# A nanobody against a copper-transporting P-type ATPase

The target was a copper-transporting P-type ATPase from Poriferisphaera corsica, possibly a single domain of it.

Target sequence: MVCGEASVVMKGCKISLLGEGIKEFVMSTVVIKISGMKCEGCVGEVQARLSKVRGVRTAVVDLASCEASVQIEDGVADVDMLMAVVKDAGFDAAPAFGS

Starting nanobody, numbered sequentially along the chain: QVQLQESGGGSVQAGGSLKLSCAASGRTDSIIAMGWFRQAPGQDREFVATIYDGYTPPYADSVKGRFTISRDNAKNTGYLQMNSLKPEDTAVYYCAAMERYYYYPYHYETYWGQGTQVTVSS

A model of the two together, with the target as the first chain:
């Protein structure tokens, strides 16, 4: 047994009860600006695809802002993985900068 | 740490052109994206363009066809070529860079320049 059999999942942190040490996971929010998204069907498809990526906790795609806001387990998912999903869905995209 | 220094701003007549530069220094090999934003007096900061290597850059609708973002990785410098400038393009232009930390804890950091003034007179 390498990982905790009872874990308390907290925002940006995971605590193992196995006594081998506390393993911290950093949760990050990645925002992606998406070009060419014009309909609710496109939004739903992009959101569904992003949600299936390993390491993605949540993905919300907003048509009005043309942005995807994606919470990831940093180190498991990354920006390149998310960008590839959006490109494969047929849209141009780039990481959006934080406010 | 990454430091960003914008240059190339100034005053120009409508219809003119300017090329902004954003020189990055410090730990520049971890920069994965660069962007340009602008803020006119009394307005919120507005997205202009972002470049992420290997992908077509998105632009704000107000600048499409007139502005071109580019990046020279060897010089660690981003650029914004601004053509057919209009008085409504008057703003402070900010460079941004996104760094990927490859050491635990893995995360993304955003760095901002201090801005460069662009003034377009009619």
């Amino acid at each position: 047994m390498v990982c905790g059999e009872a874990s308390v999942v907290m925002k940006g942190c995971k605590i193992s009860l196995l006594g081998e040490g506390i393993k911290e996971f950093v949760m990050s929010t990645v925002v992606i600006k998406i070009s060419g998204m014009k309909c609710e069907g496109c939004v739903g498809e992009v959101q569904a695809r992003l949600s299936k990526v390993r390491g993605v906790r949540t993905a919300v795609v907003d048509l009005a802002s043309c942005e995807a806001s994606v919470q990831i387990e940093d180190g498991v998912a990354d920006v390149d993985m998310l960008m590839a999903v959006v490109k494969d869905a047929g849209f141009d995209a780039a990481p959006a900068f934080g406010s | 740490q990454v430091q960003l220094q914008e240059s190339g701003g100034g005053s120009v007549q409508a219809g003119g052109s300017l090329k902004l530069s954003c020189a990055a220094s410090g730990r520049t090999d971890s920069i994965i994206a660069m962007g340009w934003f602008r803020q006119a007096p009394g307005q919120d900061r507005e997205f202009v363009a972002t470049i992420y290597d290997g992908y077509t850059p998105p632009y704000a609708d107000s600048v499409k066809g007139r502005f071109t973002i580019s990046r020279d990785n060897a010089k660690n410098t981003g650029y914004l070529q601004m053509n057919s400038l209009k008085p409504e393009d008057t703003a402070v232009y900010y460079c941004a860079a996104m760094e990927r930390y490859y050491y635990y804890p893995y995360h993304y950091e955003t760095y901002w320049g201090q801005g460069t003034q662009v003034t377009v007179s009619s």

Every structure and outcome here was computed, and none was measured in an assay.

## CDR2 and the target's helix

The first variant combined T50W and G54Q in the binder's CDR2. T50 had rested against the target's A94 and F97, while G54 only grazed its K87. With both edits in place, the binder was predicted to underperform the parent sequence, meaning the best design so far, which at this point was the starting one. No reliable binding pose emerged. Tryptophan may have been too large for the space beside the target's F97, but replacing glycine could also have strained the loop.

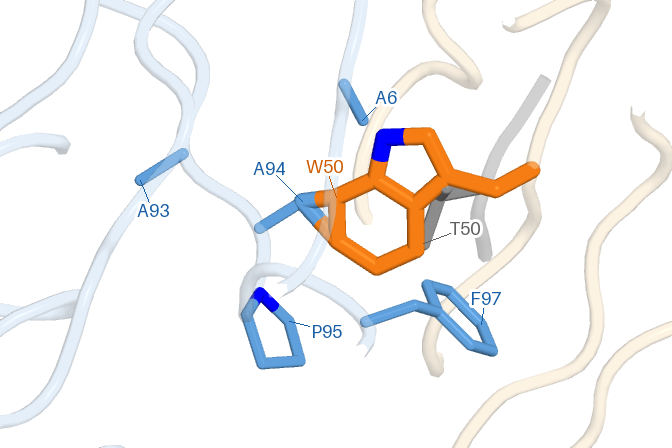
T50W near the target's A94, P95 and F97, with the old side chain in gray, the new one in orange and target residues in blue. These views use one predicted model apiece and draw its polar contacts as dashes; the text follows the consensus of the predictions, so the two can differ.

Y52T shortened a binder tyrosine that lay against the target's V79, M83, A94 and P95 and hydrogen-bonded to its D80. This variant was predicted to be a weaker binder than the parent sequence, and it could not be placed with confidence. Threonine retains a hydroxyl, but probably could neither reach the aspartate nor fill the space between the target's helix and strand.

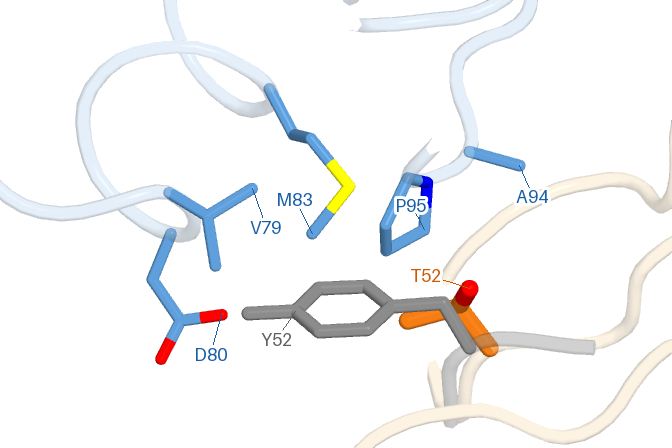
Y52T with the target's V79, D80, M83, A94 and P95.

Y52D came with R100F and Y104F in CDR3. Besides the contacts of Y52, these positions had supplied a salt bridge from R100 to the target's D74 and a hydrogen bond from Y104 to the backbone of its E24. My read on the prediction was a large loss in affinity. The pose was uncertain, but all three edits removed a hydrogen-bond donor, and the new aspartate would have brought negative charge close to the target's D80.

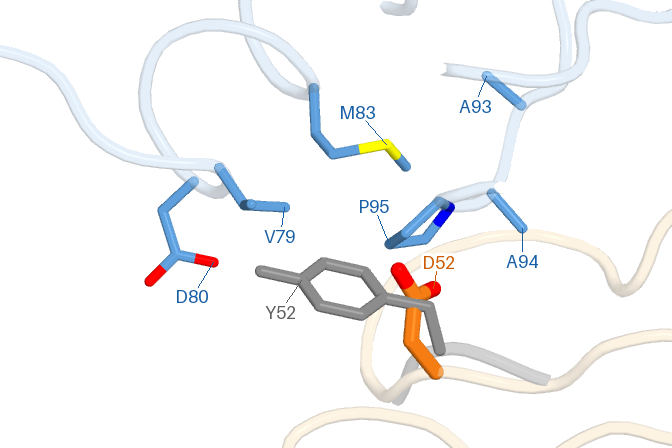
Y52D, laid onto the earlier design's pose, with the target's V79, D80, M83 and P95.

Y52F removed only the hydroxyl, the group that had bonded to the target's D80. The binder bearing it underperformed the parent sequence in the prediction and had no dependable pose. Since the ring was still available for nonpolar contact, I inferred that the hydrogen bond itself mattered.

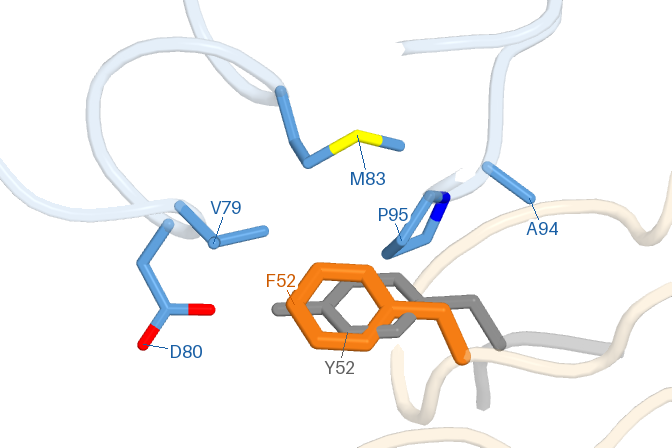
Y52F beside the target's D80, M83 and P95.

Y52F was then paired with Y55E, which replaced a binder tyrosine lying on the target's M83 and K87. The predicted association with the target seemed to deteriorate, and the placement was again unresolved. Glutamate could in principle pair with the lysine, but it evidently did not make up for the missing hydroxyl.

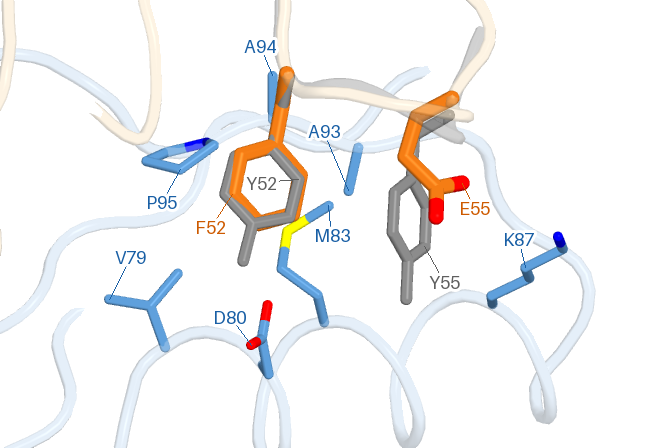
Y52F and Y55E, laid onto the earlier design's pose, near the target's D80, M83 and K87.

Another variant combined Y52L, Y104H and Y108R. Y52 and Y104 had the contacts already described, and the binder's Y108 had touched the target's V30 and V79 and hydrogen-bonded to the V79 backbone. With these edits in place, the binder was predicted to fall far short of the parent sequence. Without a credible pose I could not divide the blame, although leucine, like the other replacements at 52, could not reproduce the tyrosine's bond to the target's D80. None of the edits so far was kept.

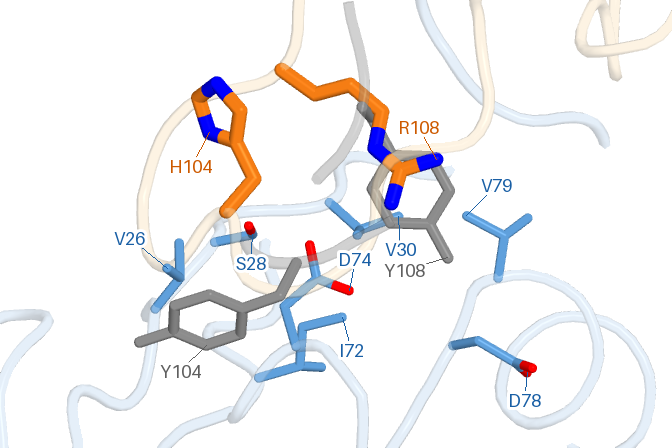
Y108R and Y104H, laid onto the earlier design's pose, with the target's V26, V30, D74 and V79.

## The target's strand and adjoining loops

P58V and M98L were made together. The binder's P58 had sat on the target's A93 and A94, and its M98 on the target's P95 and F97. This variant was predicted to be a stronger binder and became the parent sequence. V58 reached the target's S35 and D92 as well, while L98 kept the methionine's partners. Elsewhere, the binder's A33 met the target's F97 and its T110 gained contact and a hydrogen bond with the G98 backbone, though its I32 left the target's V79. The less flexible leucine may have seated the binder better on this nonpolar patch, but neither edit was tested alone.

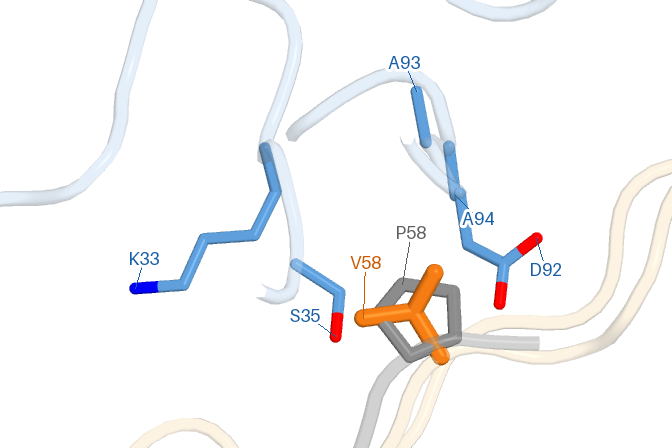
P58V against the target's S35, D92, A93 and A94.

Y106H altered a CDR3 residue that touched the target's D74 and G75 and hydrogen-bonded to D74 through its own backbone. I read the prediction as probably no real difference in affinity, and the edit was not kept. Histidine still touched the target's D74, but the hydrogen bond and the G75 contact were gone, suggesting that neither contributed much in this setting.

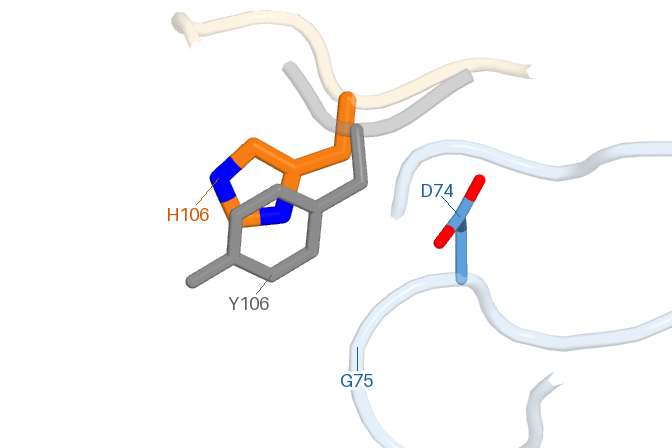
Y106H with the target's D74 and G75.

T110H replaced the binder threonine that lay against the target's F97 and G98 and bonded to the G98 backbone. The binder bearing it was predicted to underperform the parent sequence, so T110 stayed. Histidine retained only the contact with G98, and the binder's W112 also lost its hydrogen bond to that backbone. A new bond from the binder's T50 to the target's P95 backbone apparently did not compensate. The larger ring probably disturbed a close fit against the target's terminal loop.

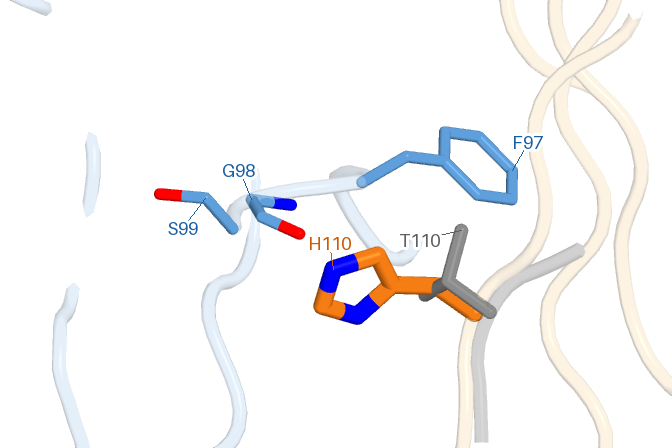
T110H near the target's F97, G98 and S99.

V58Y, L98V and P105H changed binder residues that had contacted, respectively, the target's strand surface at S35 and D92 to A94, its P95 and F97, and its V26. The predicted association seemed to deteriorate sharply, leaving no trustworthy pose, and the set was dropped. Tyrosine may have crowded the strands, valine may have fallen short of the target's F97, or losing proline may have loosened CDR3.

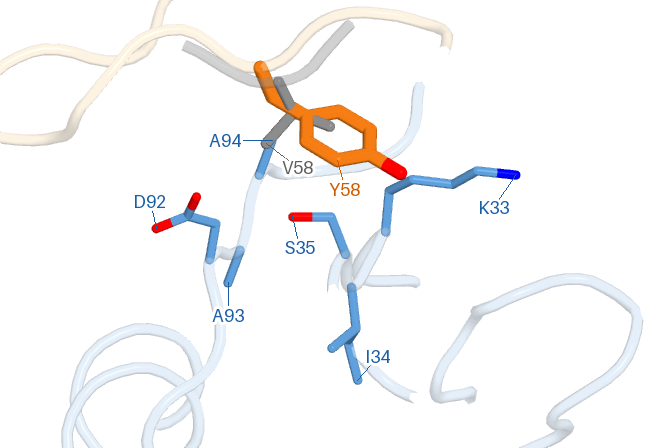
V58Y with the target's K33, S35, D92 and A94.

G35A added a methyl group where the binder's CDR1 had only brushed the target's F97. With it in place, the binder did worse than the parent sequence in the prediction, and glycine was retained. The alanine did contact F97, so a gained contact was no guarantee of a gain overall. I suspect the methyl took up room that the target's ring needed.

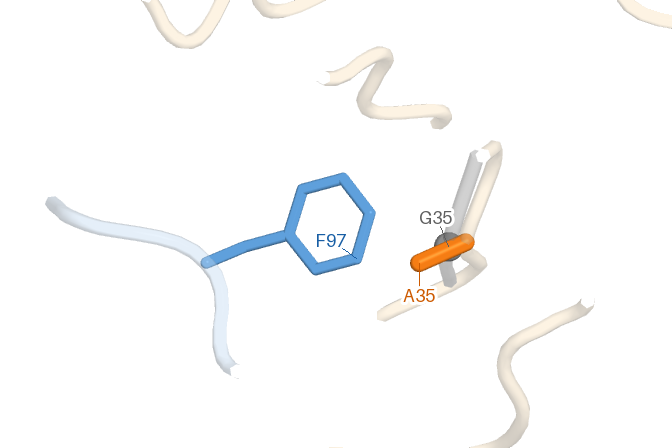
G35A beside the target's F97.

T56N and Y104R came with V58P, which restored the original proline. The binder's T56 had touched the target's D92, V58 had spanned its S35 and D92 to A94, and Y104 by now only skimmed its C13 and V26. This variant was a stronger predicted binder and became the parent sequence.

N56 hydrogen-bonded to the target's D92, P58 drew back to A93 and A94, and R104 found no stable partner. The binder's D61 formed a salt bridge with the target's K38, and its Y52 gained contact with A94. Meanwhile its A33 lost the contact with the target's F97, and its Y108 lost both V30 and the bond to V79. An amide suits an exposed aspartate, making N56 a plausible contributor, though the edits could not be separated. Valine at 58 was evidently dispensable here.

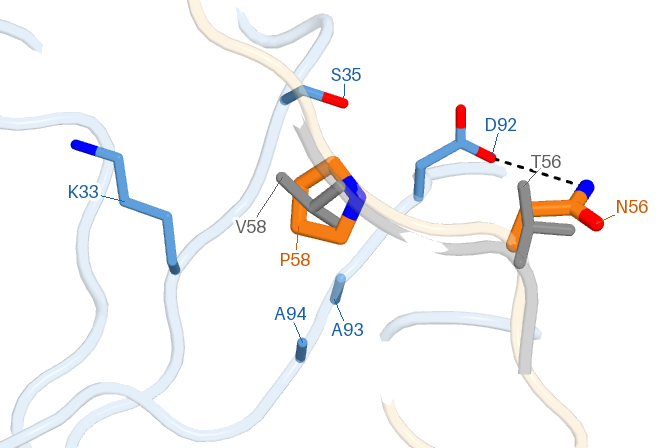
V58P and T56N with the target's S35, D92, A93 and A94.

## Around the target's F97

A33I and M34Q were combined with Y106R. The binder's A33 and M34 had been at the very edge of contact with the target's F97, and its Y106 had touched D74 and bonded to it through the backbone. My read was a probable large loss in predicted affinity, with no pose I could interpret. Residue 34 usually points into a nanobody's core, where glutamine would be a poor substitute, and isoleucine may have crowded the interface. Any attraction between the arginine and the target's D74 was not enough.

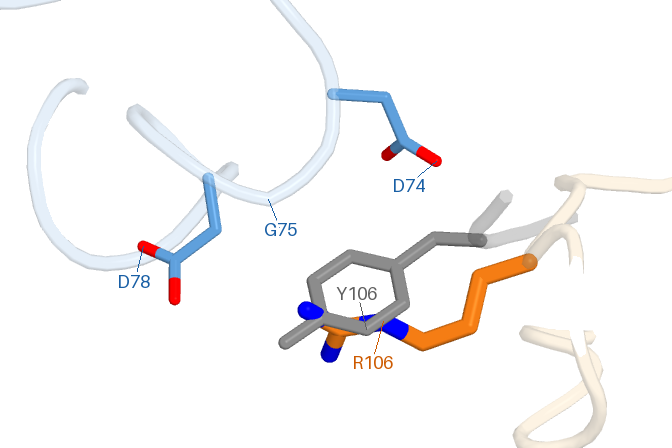
Y106R, laid onto the earlier design's pose, near the target's D74, G75 and D78.

A33M and L98Y enlarged both that marginal alanine and the binder leucine that rested on the target's P95 and F97. The binder bearing them was predicted to perform far below the parent sequence and did not settle into a convincing pose. Extra bulk around the same target ring was the likeliest cause.

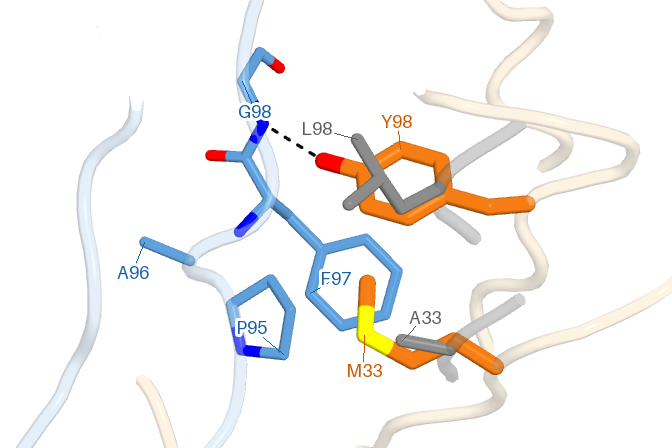
L98Y and A33M with the target's P95, A96, F97 and G98.

A33R and L98F revisited those positions, together with P58T at the binder proline lying on the target's A93 and A94. The modelled association again seemed to deteriorate severely, and the pose was unreliable. Every variant that enlarged residue 33 or put a ring at 98 had fared badly, consistent with limited room, but each carried other edits too. None of these three variants was carried forward.

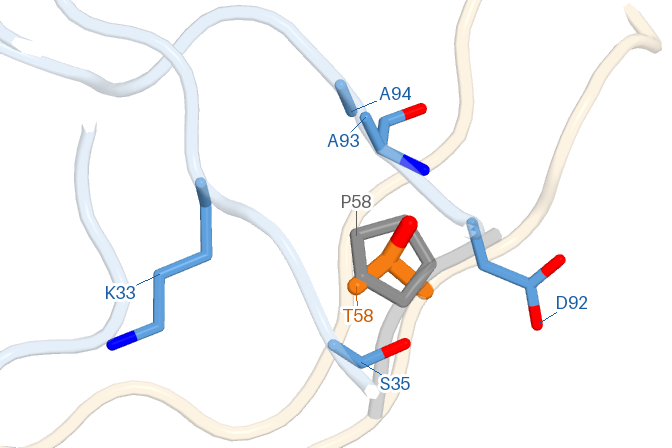
P58T, laid onto the earlier design's pose, near the target's S35, D92, A93 and A94.

## Along CDR3

Y101R changed a binder residue that had no persistent contact with the target. With it in place, the binder was predicted to outperform the parent sequence, and the edit was kept. The arginine had no steady partner either, and the only new contact was between the binder's P58 and the target's D92. The contacts did not explain the gain, although a change in loop shape or a longer-range attraction to the target's acidic residues was possible.

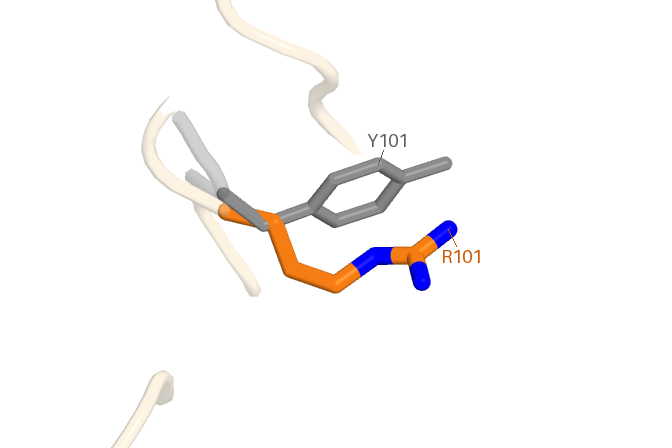
Y101R, with no target residue close enough to be drawn.

E99A was paired with Y106H. The binder's E99 had no lasting target contact, while Y106 made its backbone hydrogen bond to the target's D74. This variant was predicted to bind more weakly than the parent sequence and was set aside. A99 stayed clear of the target, and H106 touched D74 without the bond. The binder's P105 lost the target's V26, while its Y108 gained contact with V79. Y106H alone had been neutral, so E99 may have helped to shape CDR3, but the parent sequence had changed in between.

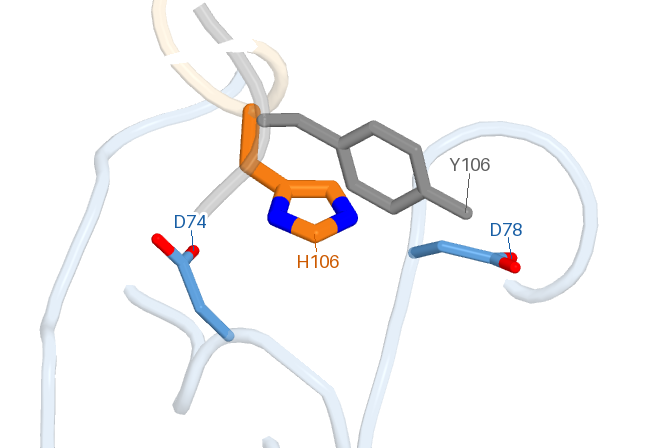
Y106H with the target's D74 and D78.

Y108N and T110L replaced a binder tyrosine that only lightly touched the target's V79 and the threonine that contacted its F97 and G98 and bonded to the G98 backbone. I read this prediction as a probable large loss in affinity. N108 made no steady contact. L110 kept the threonine's neighbors but lost the hydrogen bond, and the binder's W112 lost its bond to the target's G98 too. A new backbone bond between the binder's N56 and the target's A93 did not offset this. The echo of T110H pointed to threonine's small size and hydroxyl, though Y108N may have added to the loss.

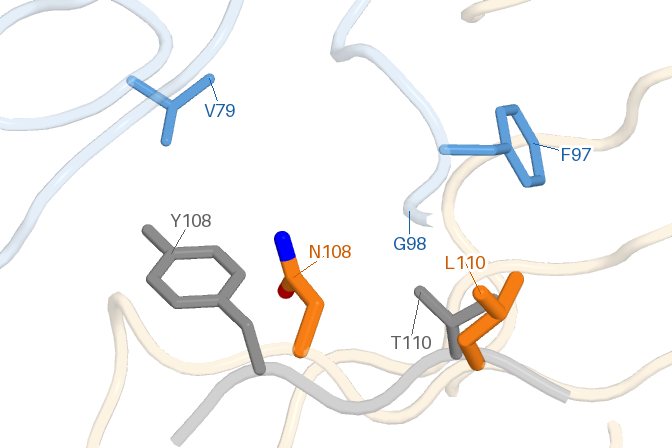
T110L and Y108N with the target's V79, F97 and G98.

## What this target wants from a binder

The best design was the one reached with Y101R, and it also carried T56N, M98L and Y104R. It was predicted to bind far better than the starting nanobody, with moderate confidence in the modelled interface.

Final sequence: QVQLQESGGGSVQAGGSLKLSCAASGRTDSIIAMGWFRQAPGQDREFVATIYDGYNPPYADSVKGRFTISRDNAKNTGYLQMNSLKPEDTAVYYCAALERRYYRPYHYETYWGQGTQVTVSS

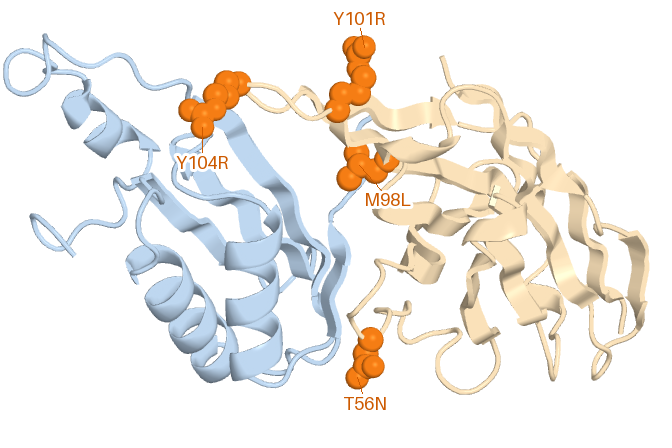
The final complex, with the target in pale blue, the binder in pale orange and side chains that differ from the start as orange spheres.

The predictions favored a close, largely nonpolar enclosure for the target's F97, formed by the binder's F37, T50, A96, L98, T110 and W112. They favored glycine at binder position 35 and threonine at 110, where T110 and W112 both bonded to the target's G98 backbone. Less directly, they favored keeping 33 and 50 small and having leucine at 98.

Against the target's helix they favored tyrosine at binder position 52, with its ring on M83, A94 and P95 and its hydroxyl on D80, while the binder's Y55 covered M83 and K87. The binder's R100 ended in a salt bridge with the target's D80, having begun with D74. Along the target's strand, compact residues fitted: asparagine at 56 beside D92, and proline or valine at 58. Arginine was favored at 101 and accommodated at 104, without a steady partner in either case.

The changes to avoid, on these predictions, were added bulk around the target's F97, any loss of the tyrosine hydroxyl facing its D80, and replacements that broke the hydrogen bonds to its G98 backbone.